Designing a minibinder against NusB

A tyrosine stands on one helix of our target, offering a partner both a broad ring to lean against and a hydroxyl for hydrogen bonding. The target is NusB, a bacterial transcription antitermination protein, and its partner is a helical minibinder of 68 residues. Every structure and effect on binding here is a computed best guess, with nothing measured.

Here is the target: MLWRHDFRSATRLAIVQVLYQIEISGQPCGAVIAQFLTHQEGAIGVDEEAYDIDDELFAHIVAKVDQDHGSLDDHIATVLSREWSMDRLGATMRALLRAACYELIARSDVPARVVIKEYVDIARGFHGLEETGFVNAALDRLARALRTQEMTSDRSEKDSEVNAAIGQ

And here is the starting binder: MKKYYSPLGRRFLKFMLKLIIYNKAIALEVYKDLRKNFGKDKPPEVTYEEAKEIAKELLKEIEEEEKR

The predicted pose of the binder on its target:
């Protein structure tokens, strides 16, 4: 197996990229999704590694996050420390946290720790150590609030075994 | 600019650079976010033309490094 950034990680990165563009540009969500899918190799980035994204999952999550971002922001705000607010986050951080929060709510088929790891890895790719640590802490608190039963389990080995069986 | 981005970080950086180059309406705001996320910047403020030139040079440099 030669891929280090599989299909699922590439899909999550694309979600974050497009959510960022929607917020910064004010363009209609559907237009940005369509533009990205039409030009994902030529318009936004040629990358040197071969990968595909899950086009349907990508489009679905972007659309749902855009539609529900107020509700997602309410969840995120409950786990921010006193010195942080949604407004003080950068747009890249908002896009990342919104996507992750949505997956914790709507993707019960994906273990919470897998969601956290995937979005922390994205944050590590383009934020410093402090911001990455912040993302990890925020997503852990979100997961404990949104998936309380799963996160309080002492069966982490069992969860790891199931995670391996499901894949990503 | 940091030279040792992860593959995911490099993809997002190139994405932001292309937004600066091709989307004038948001270019300066994206450039500001780029300074914040991917490195420090010595110049205080830039015009759109300056941001576009800087983004083009960085994108070229990244693409050349990827071919090594």
């Amino acid at each position: 197996m030669l891929w280090r950034h599989d299909f699922r990680s590439a899909t999550r990165l694309a979600i974050v990229q497009v959510l960022y563009q929607i917020e910064i540009s004010g363009q209609p969500c559907g237009a940005v999704i369509a533009q990205f899918l039409t030009h994902q190799e030529g318009a936004i980035g040629v990358d040197e590694e071969a990968y595909d994204i899950d086009d349907e999952l990508f489009a679905h999550i972007v659309a749902k996050v855009d539609q529900d971002h107020g509700s997602l922001d309410d969840h995120i705000a409950t786990v921010l420390s006193r010195e942080w607010s949604m407004d003080r986050l950068g747009a890249t951080m908002r896009a990342l946290l919104r996507a992750a929060c949505y997956e914790l709510i709507a993707r019960s088929d994906v273990p919470a720790r897998v969601v956290i790891k995937e979005y922390v890895d994205i944050a590590r790719g383009f934020h410093g150590l402090e911001e990455t640590g912040f993302v990890n802490a925020a997503l852990d608190r979100l997961a404990r609030a949104l998936r309380t039963q799963e996160m309080t389990s002492d069966r982490s080995e069992k969860d790891s075994e199931v995670n391996a069986a499901i894949g990503q | 600019m940091k030279k040792y981005y992860s593959p995911l970080g490099r993809r997002f950086l190139k994405f932001m650079l292309k937004l600066i180059i091709y989307n004038k309406a948001i270019a300066l705001e994206v450039y500001k976010d780029l300074r914040k996320n991917f490195g420090k910047d010595k110049p205080p403020e830039v015009t759109y033309e300056e941001a576009k030139e800087i983004a083009k040079e960085l994108l070229k440099e990244i693409e050349e490094e990827e071919k090594r």

That tyrosine is the target's Tyr20, and the binder surrounds it with Met16, Leu19, Val30 and Asp33. Nearby, the binder's Phe12 reaches across the target's Leu13, Gln17, Thr92 and Phe126. Changes are always in the binder, and we compare each variant with the best design so far, which we call the template.

For binding to the target, D33K is predicted to be severely detrimental. Asp33, on the binder's second helix, lies against the target's Tyr20 and hydrogen bonds to it. With lysine there, the binder cannot be placed reliably. A long, positive side chain presumably cannot stand in for a short hydrogen bond acceptor.

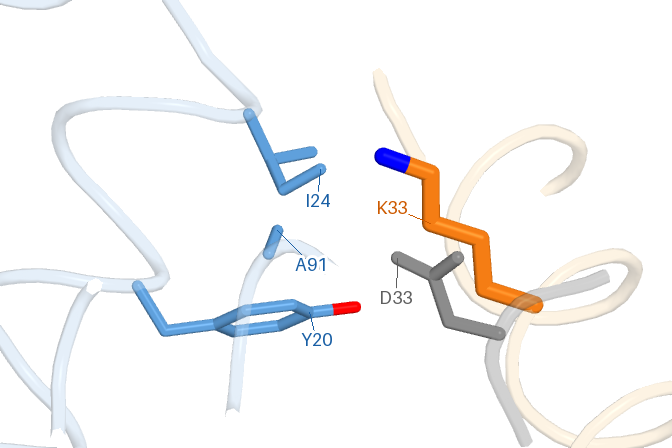
D33K beside the target's Tyr20, Ile24 and Ala91, with the old side chain gray, the new one orange and target residues blue. These views use one predicted model apiece and draw its polar contacts as dashes; some don't hold up in repeat predictions, and the text doesn't count them.

So, the F38W variant versus the template: they are expected to bind about the same. Phe38, on the binder's second helix, touches the target's Phe126, while the larger tryptophan finds no lasting contact. That aromatic pairing seems to contribute little, and the template stays.

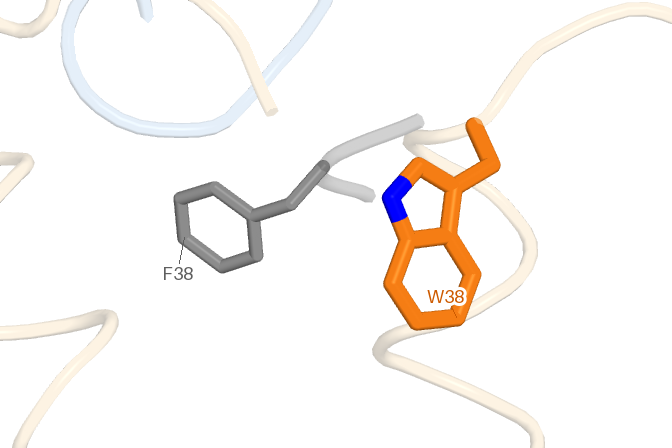
F38W, with the old binder overlaid on the new pose and no target residue near enough to draw.

E29D is worth a look, because it hardly moves predicted binding. Both acids rest against the target's Ile24 from the second helix, so the shorter one apparently suffices. Elsewhere, the binder's Val30 picks up the target's Ile24 and its Asn37 picks up Phe126, to no evident benefit.

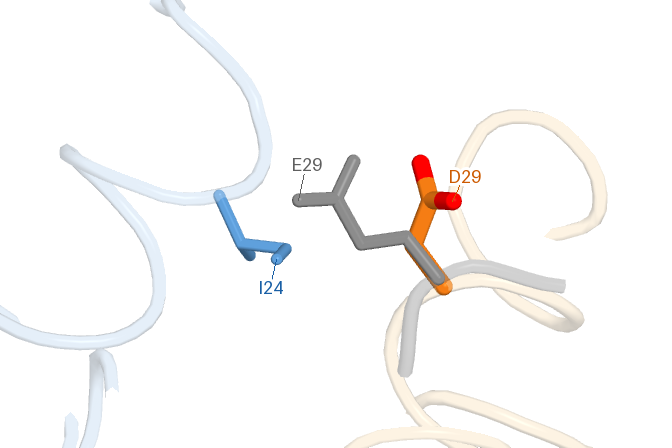
E29D next to the target's Ile24.

Going by the prediction, F12V appears to compromise binding badly. From the first helix, the phenylalanine spans the target's Leu13, Gln17, Thr92 and Phe126, whereas valine meets only Gly125 and Phe126. Valine is still hydrophobic, so what is missing is probably the reach and flat surface of the ring.

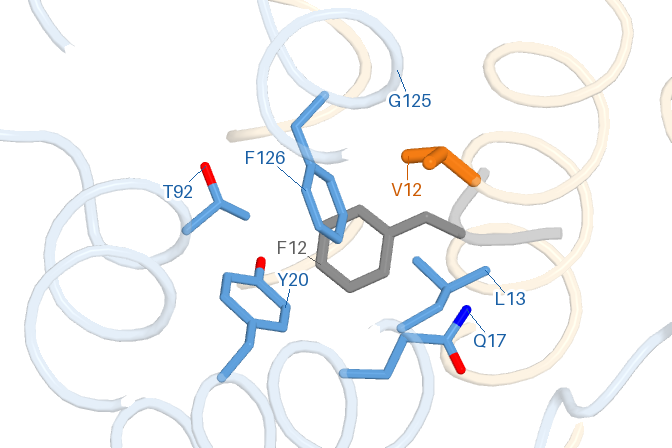
F12V among the target's Leu13, Gln17, Tyr20, Thr92, Gly125 and Phe126.

Carrying V30A and D33E, the binder is predicted to be far weaker than the template. Alanine only grazes the target's Tyr20, where valine sits snugly. The glutamate still touches Tyr20 but loses the hydrogen bond to it, bonding instead to the target's Thr92 and the backbone of Ala91 and Thr92. The new bonds seem not to make up for a looser hold on the tyrosine, though this variant alone cannot divide the blame.

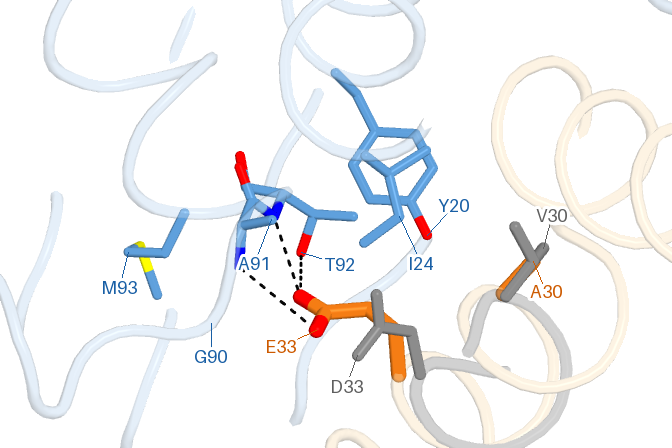
V30A and D33E with the target's Tyr20, Ile24 and Gly90 through Met93.

Following F12R and K14R, the target is expected to be bound far worse than by the template. No dependable arrangement of the complex emerges. The binder's Lys14 has no regular target contact to lose, so suspicion falls on position 12, where a charge would enter a largely nonpolar patch, but the two changes are not separated.

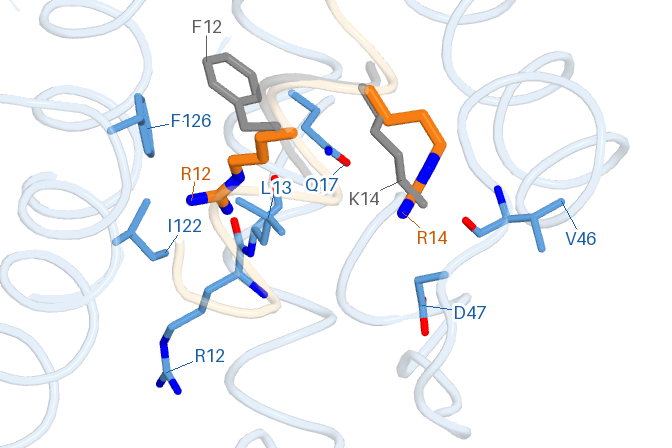
F12R and K14R overlaid on the earlier design's pose, near target residues including Leu13, Gln17, Asp47 and Phe126.

For binding to the target, V30A alone is modelled as detrimental. Valine's contact with the target's Tyr20 dwindles to a light brush with Tyr20 and Ile24, probably leaving the ring less covered. The binder's Arg11 also trades the target's Tyr51 for Glu49. This loss is smaller than that of V30A with D33E, which suggests that lengthening Asp33 does harm of its own.

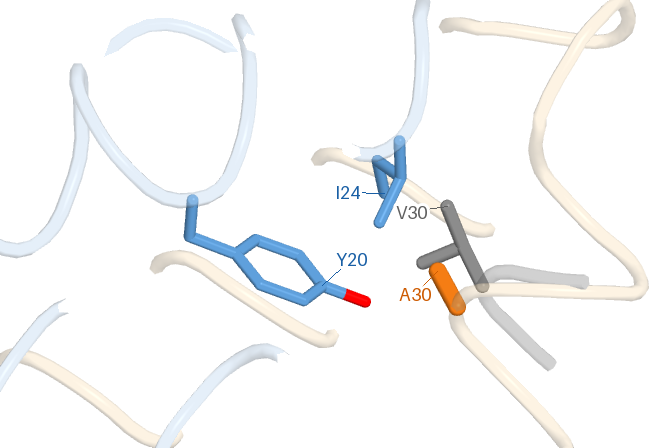
V30A beside the target's Tyr20 and Ile24.

So, the variant with L8H and I26K versus the template: they are predicted to bind about equally. On the first helix, histidine keeps leucine's contacts with the target's Leu13 and Ile122 and adds Ser9 and Asp121. In the binder's loop, Ile26 lies against the target's Ile24 and Ser25, while lysine scarcely reaches Ile24, though the binder's Ala25 now meets Ser25. A gain and a loss may be cancelling, and the pair is not carried forward.

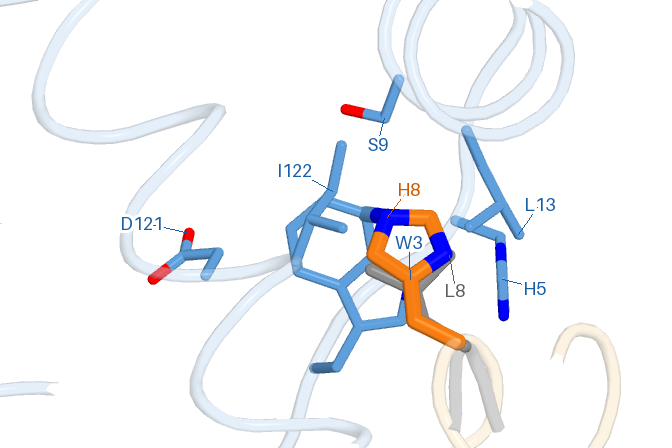
L8H with target residues including Ser9, Leu13, Asp121 and Ile122.

K18R with N37L is worth a look, because it improves predicted binding. On the second helix, Asn37 gives up a hydrogen bond to the target's Thr92, and leucine settles against the target's Phe126 and His127, rings that suit a nonpolar neighbor. On the first helix, Lys18 only skims the target's Ala43, Gly45 and Val46, and arginine holds no consistent contact. Leucine is the likelier cause, though neither change is tested alone. Both go into the new template.

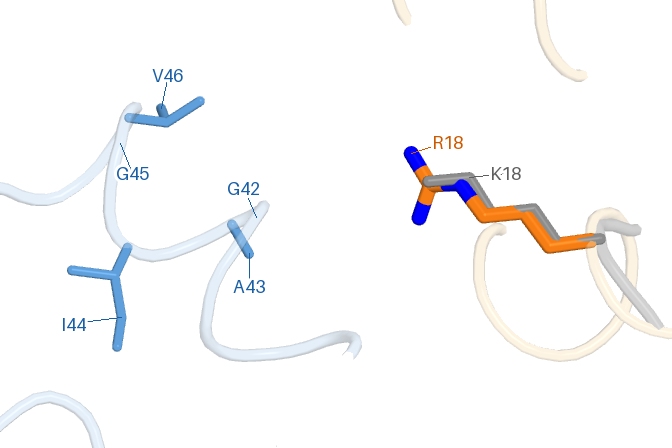
K18R near the target's Gly42 through Val46.

In the prediction, L8H on its own appears to boost binding. Leucine in this template already touches the target's Ser9, Leu13 and Ile122, and histidine adds Asp121. A polar ring plausibly suits a spot where greasy side chains meet a serine and an acid. The binder's Phe12 also exchanges the target's Leu13 for Tyr20, while its Leu37 gains Thr92 and its Phe38 gains Phe126. His8 joins the template. The earlier tie may reflect a cost of I26K, or simply the different background.

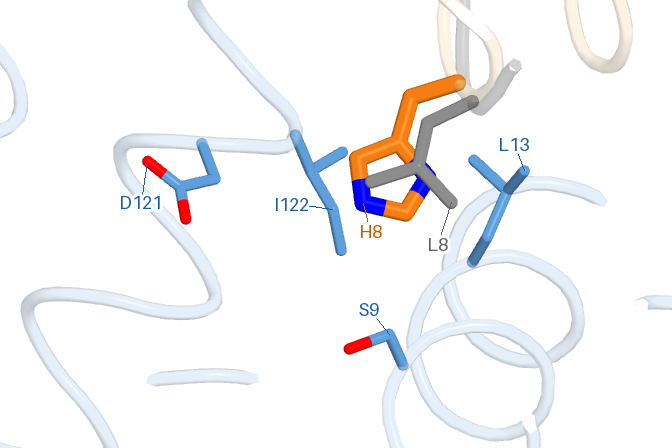
L8H among the target's Ser9, Leu13, Asp121 and Ile122.

Carrying E29R and K67R, the binder is modelled as much the same as the template. Arginine at 29 keeps the contact with the target's Ile24 and adds a hydrogen bond to its backbone, with no visible reward. Position 67, on the third helix, stays clear of the target either way. Neither change is kept.

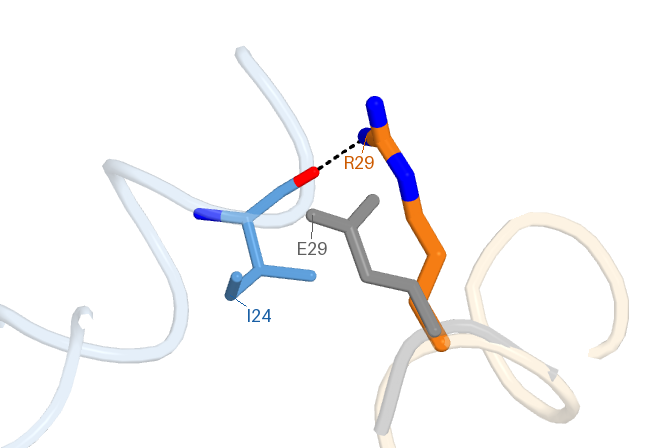
E29R against the target's Ile24.

Following E29R alone, the target is expected to be bound about as well as by the template. The arginine again leans on the target's Ile24, this time without the hydrogen bond and close to the target's similarly charged Arg94. Since reversing the charge matters so little, the useful part here may be just the side chain's carbon stem.

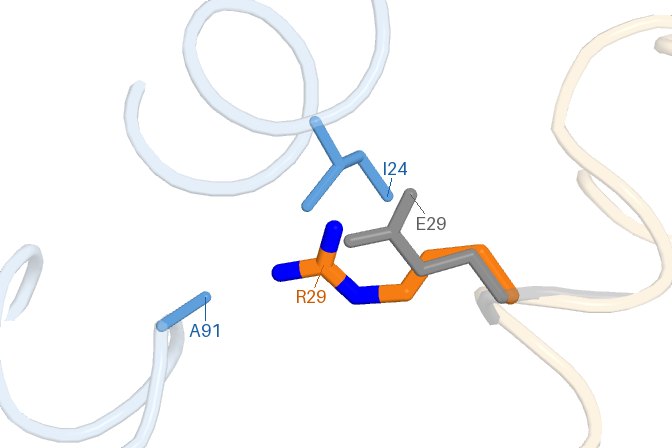
E29R with the target's Ile24 and Ala91.

For binding to the target, L34V is predicted to be neutral. Although this position follows Asp33 on the binder's second helix, neither leucine nor valine stays in touch with the target, which probably explains the indifference. The template keeps its leucine.

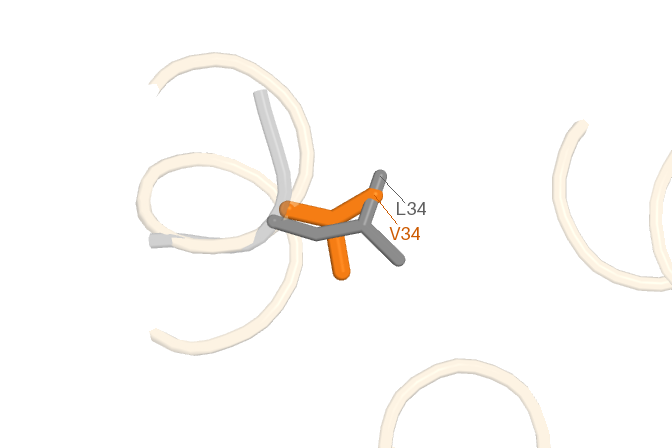
L34V, with no target residue close enough to draw.

So, L34V with R35K versus the template: computed binding is about level. Neither of these second-helix positions engages the target, before or after. Elsewhere, the binder's Arg18 now hydrogen bonds to the backbone of the target's Gly45 and touches Asp47, a reminder that extra contacts need not mean a better design.

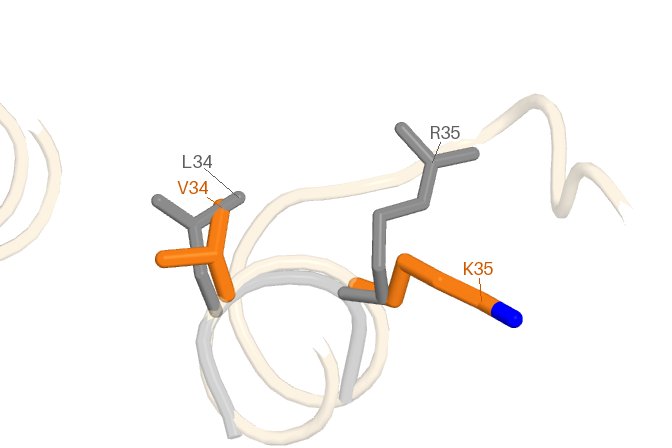
L34V and R35K, with no target residue within drawing range.

L19A is worth a look, because it sharply impairs predicted binding. From the first helix, leucine presses on the target's Tyr20 and Gln21, and alanine holds neither. The binder's Met16 also loses Tyr20, its Leu37 loses Thr92, and its Phe15 leaves the target's Phe36 for Tyr20. Leucine's bulk seems both to cover the tyrosine and to keep its neighbors seated.

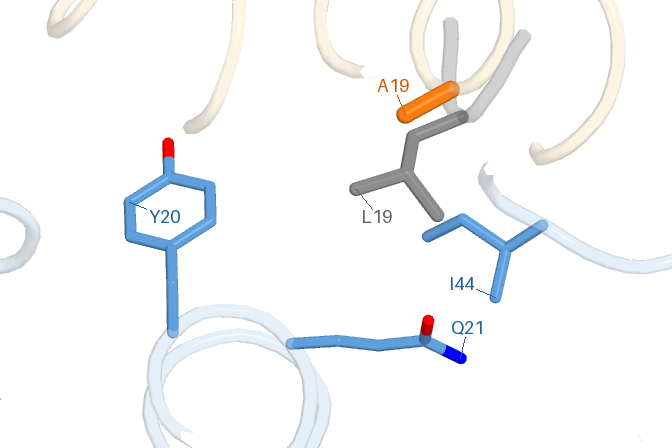
L19A beside the target's Tyr20, Gln21 and Ile44.

As modelled, S6L with R11Y appears to compromise binding. In a binder loop, Ser6 only brushes the target's Gly125, whereas leucine meets Ser9, Ala10 and Leu13. On the first helix, tyrosine keeps arginine's contact with the target's Leu13 and its backbone hydrogen bond to Gln17, and adds Tyr51. But the binder shifts, and its His8 loses the target's Ser9. The new bulk may disturb the overall fit, though we cannot say which change is responsible.

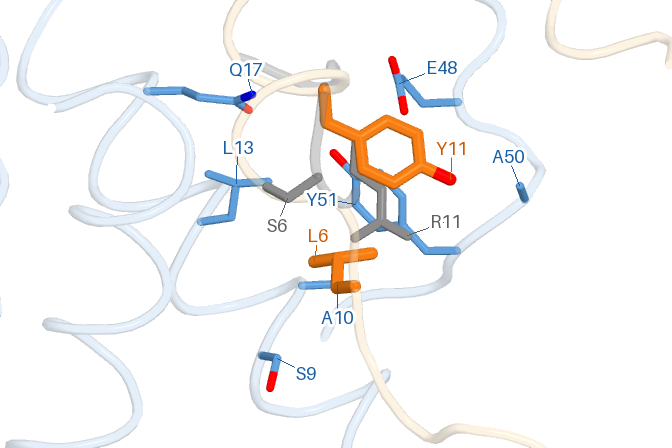
S6L and R11Y with target residues including Ser9, Ala10, Leu13, Gln17 and Tyr51.

Carrying M16V, the binder is expected to be much weaker than the template. This first-helix residue still touches the target's Tyr20 and even adds Phe126, but the binder moves. Its His8 loses the target's Ile122, its Leu37 loses Thr92, and its Arg11 loses the backbone hydrogen bond to Gln17. New links, including a salt bridge from Arg11 to the target's Glu49, do not rescue it. A short, branched valine probably cannot fit as flexible methionine does, and it is also less at home in a helix.

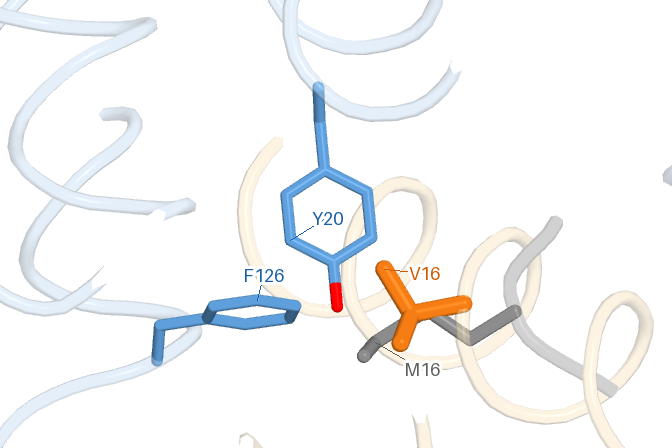
M16V with the target's Tyr20 and Phe126.

Following E29R and R35K, the target is predicted to be held about as well as by the template. Like glutamate, arginine rests on the target's Ile24, again near the positive Arg94, while the binder's position 35 remains out of contact. This agrees with the other variants at both positions, and the template stands.

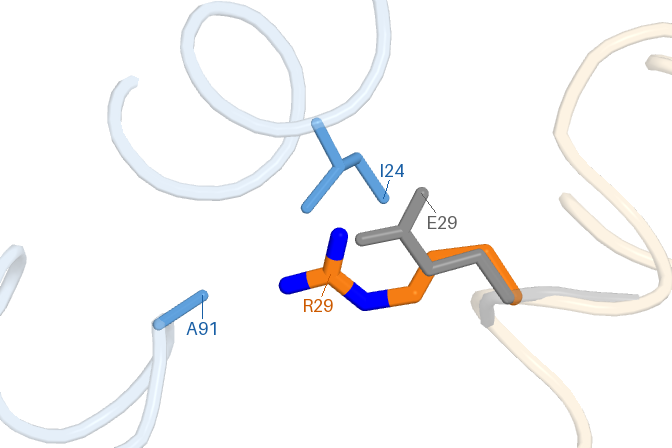
E29R near the target's Ile24 and Ala91.

The best design overall therefore carries L8H, K18R and N37L. It is predicted to bind better than the start, with a confidently modelled interface.

Here is its sequence: MKKYYSPHGRRFLKFMLRLIIYNKAIALEVYKDLRKLFGKDKPPEVTYEEAKEIAKELLKEIEEEEKR

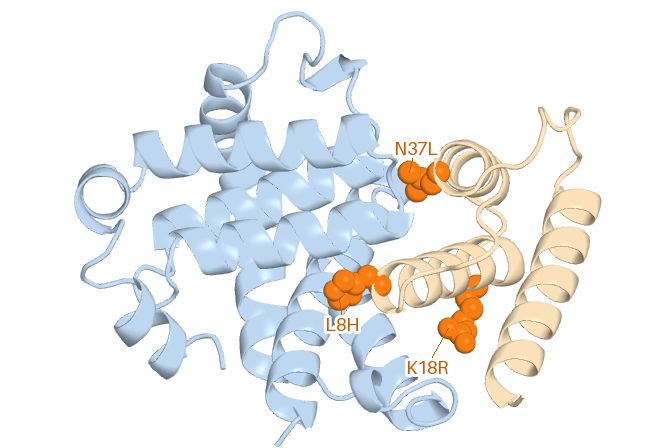
The whole final complex, with the target pale blue, the binder pale orange and the side chains of L8H, K18R and N37L as orange spheres.

What does this target want? Above all, the predictions favor a close fit around its Tyr20: flexible methionine at binder position 16, bulky leucine at 19, valine over alanine at 30, and a short, hydrogen-bonding aspartate at 33. They also favor a large aromatic ring at 12, spanning the target's Gln17, Thr92 and Phe126. Toward the edges, they prefer histidine at 8, beside the target's Ser9 and Asp121, and probably leucine at 37, against Phe126 and His127, though that gain comes together with K18R.

Binder positions 29, 34, 35, 38 and 67 tolerate the changes tried. What the predictions discourage is shrinking the nonpolar side chains at 12, 16, 19 or 30, putting lysine at 33, and probably also lengthening that acid or charging position 12. New contacts that come with a shifted binder or a looser grip on the tyrosine are, in these models, a poor trade.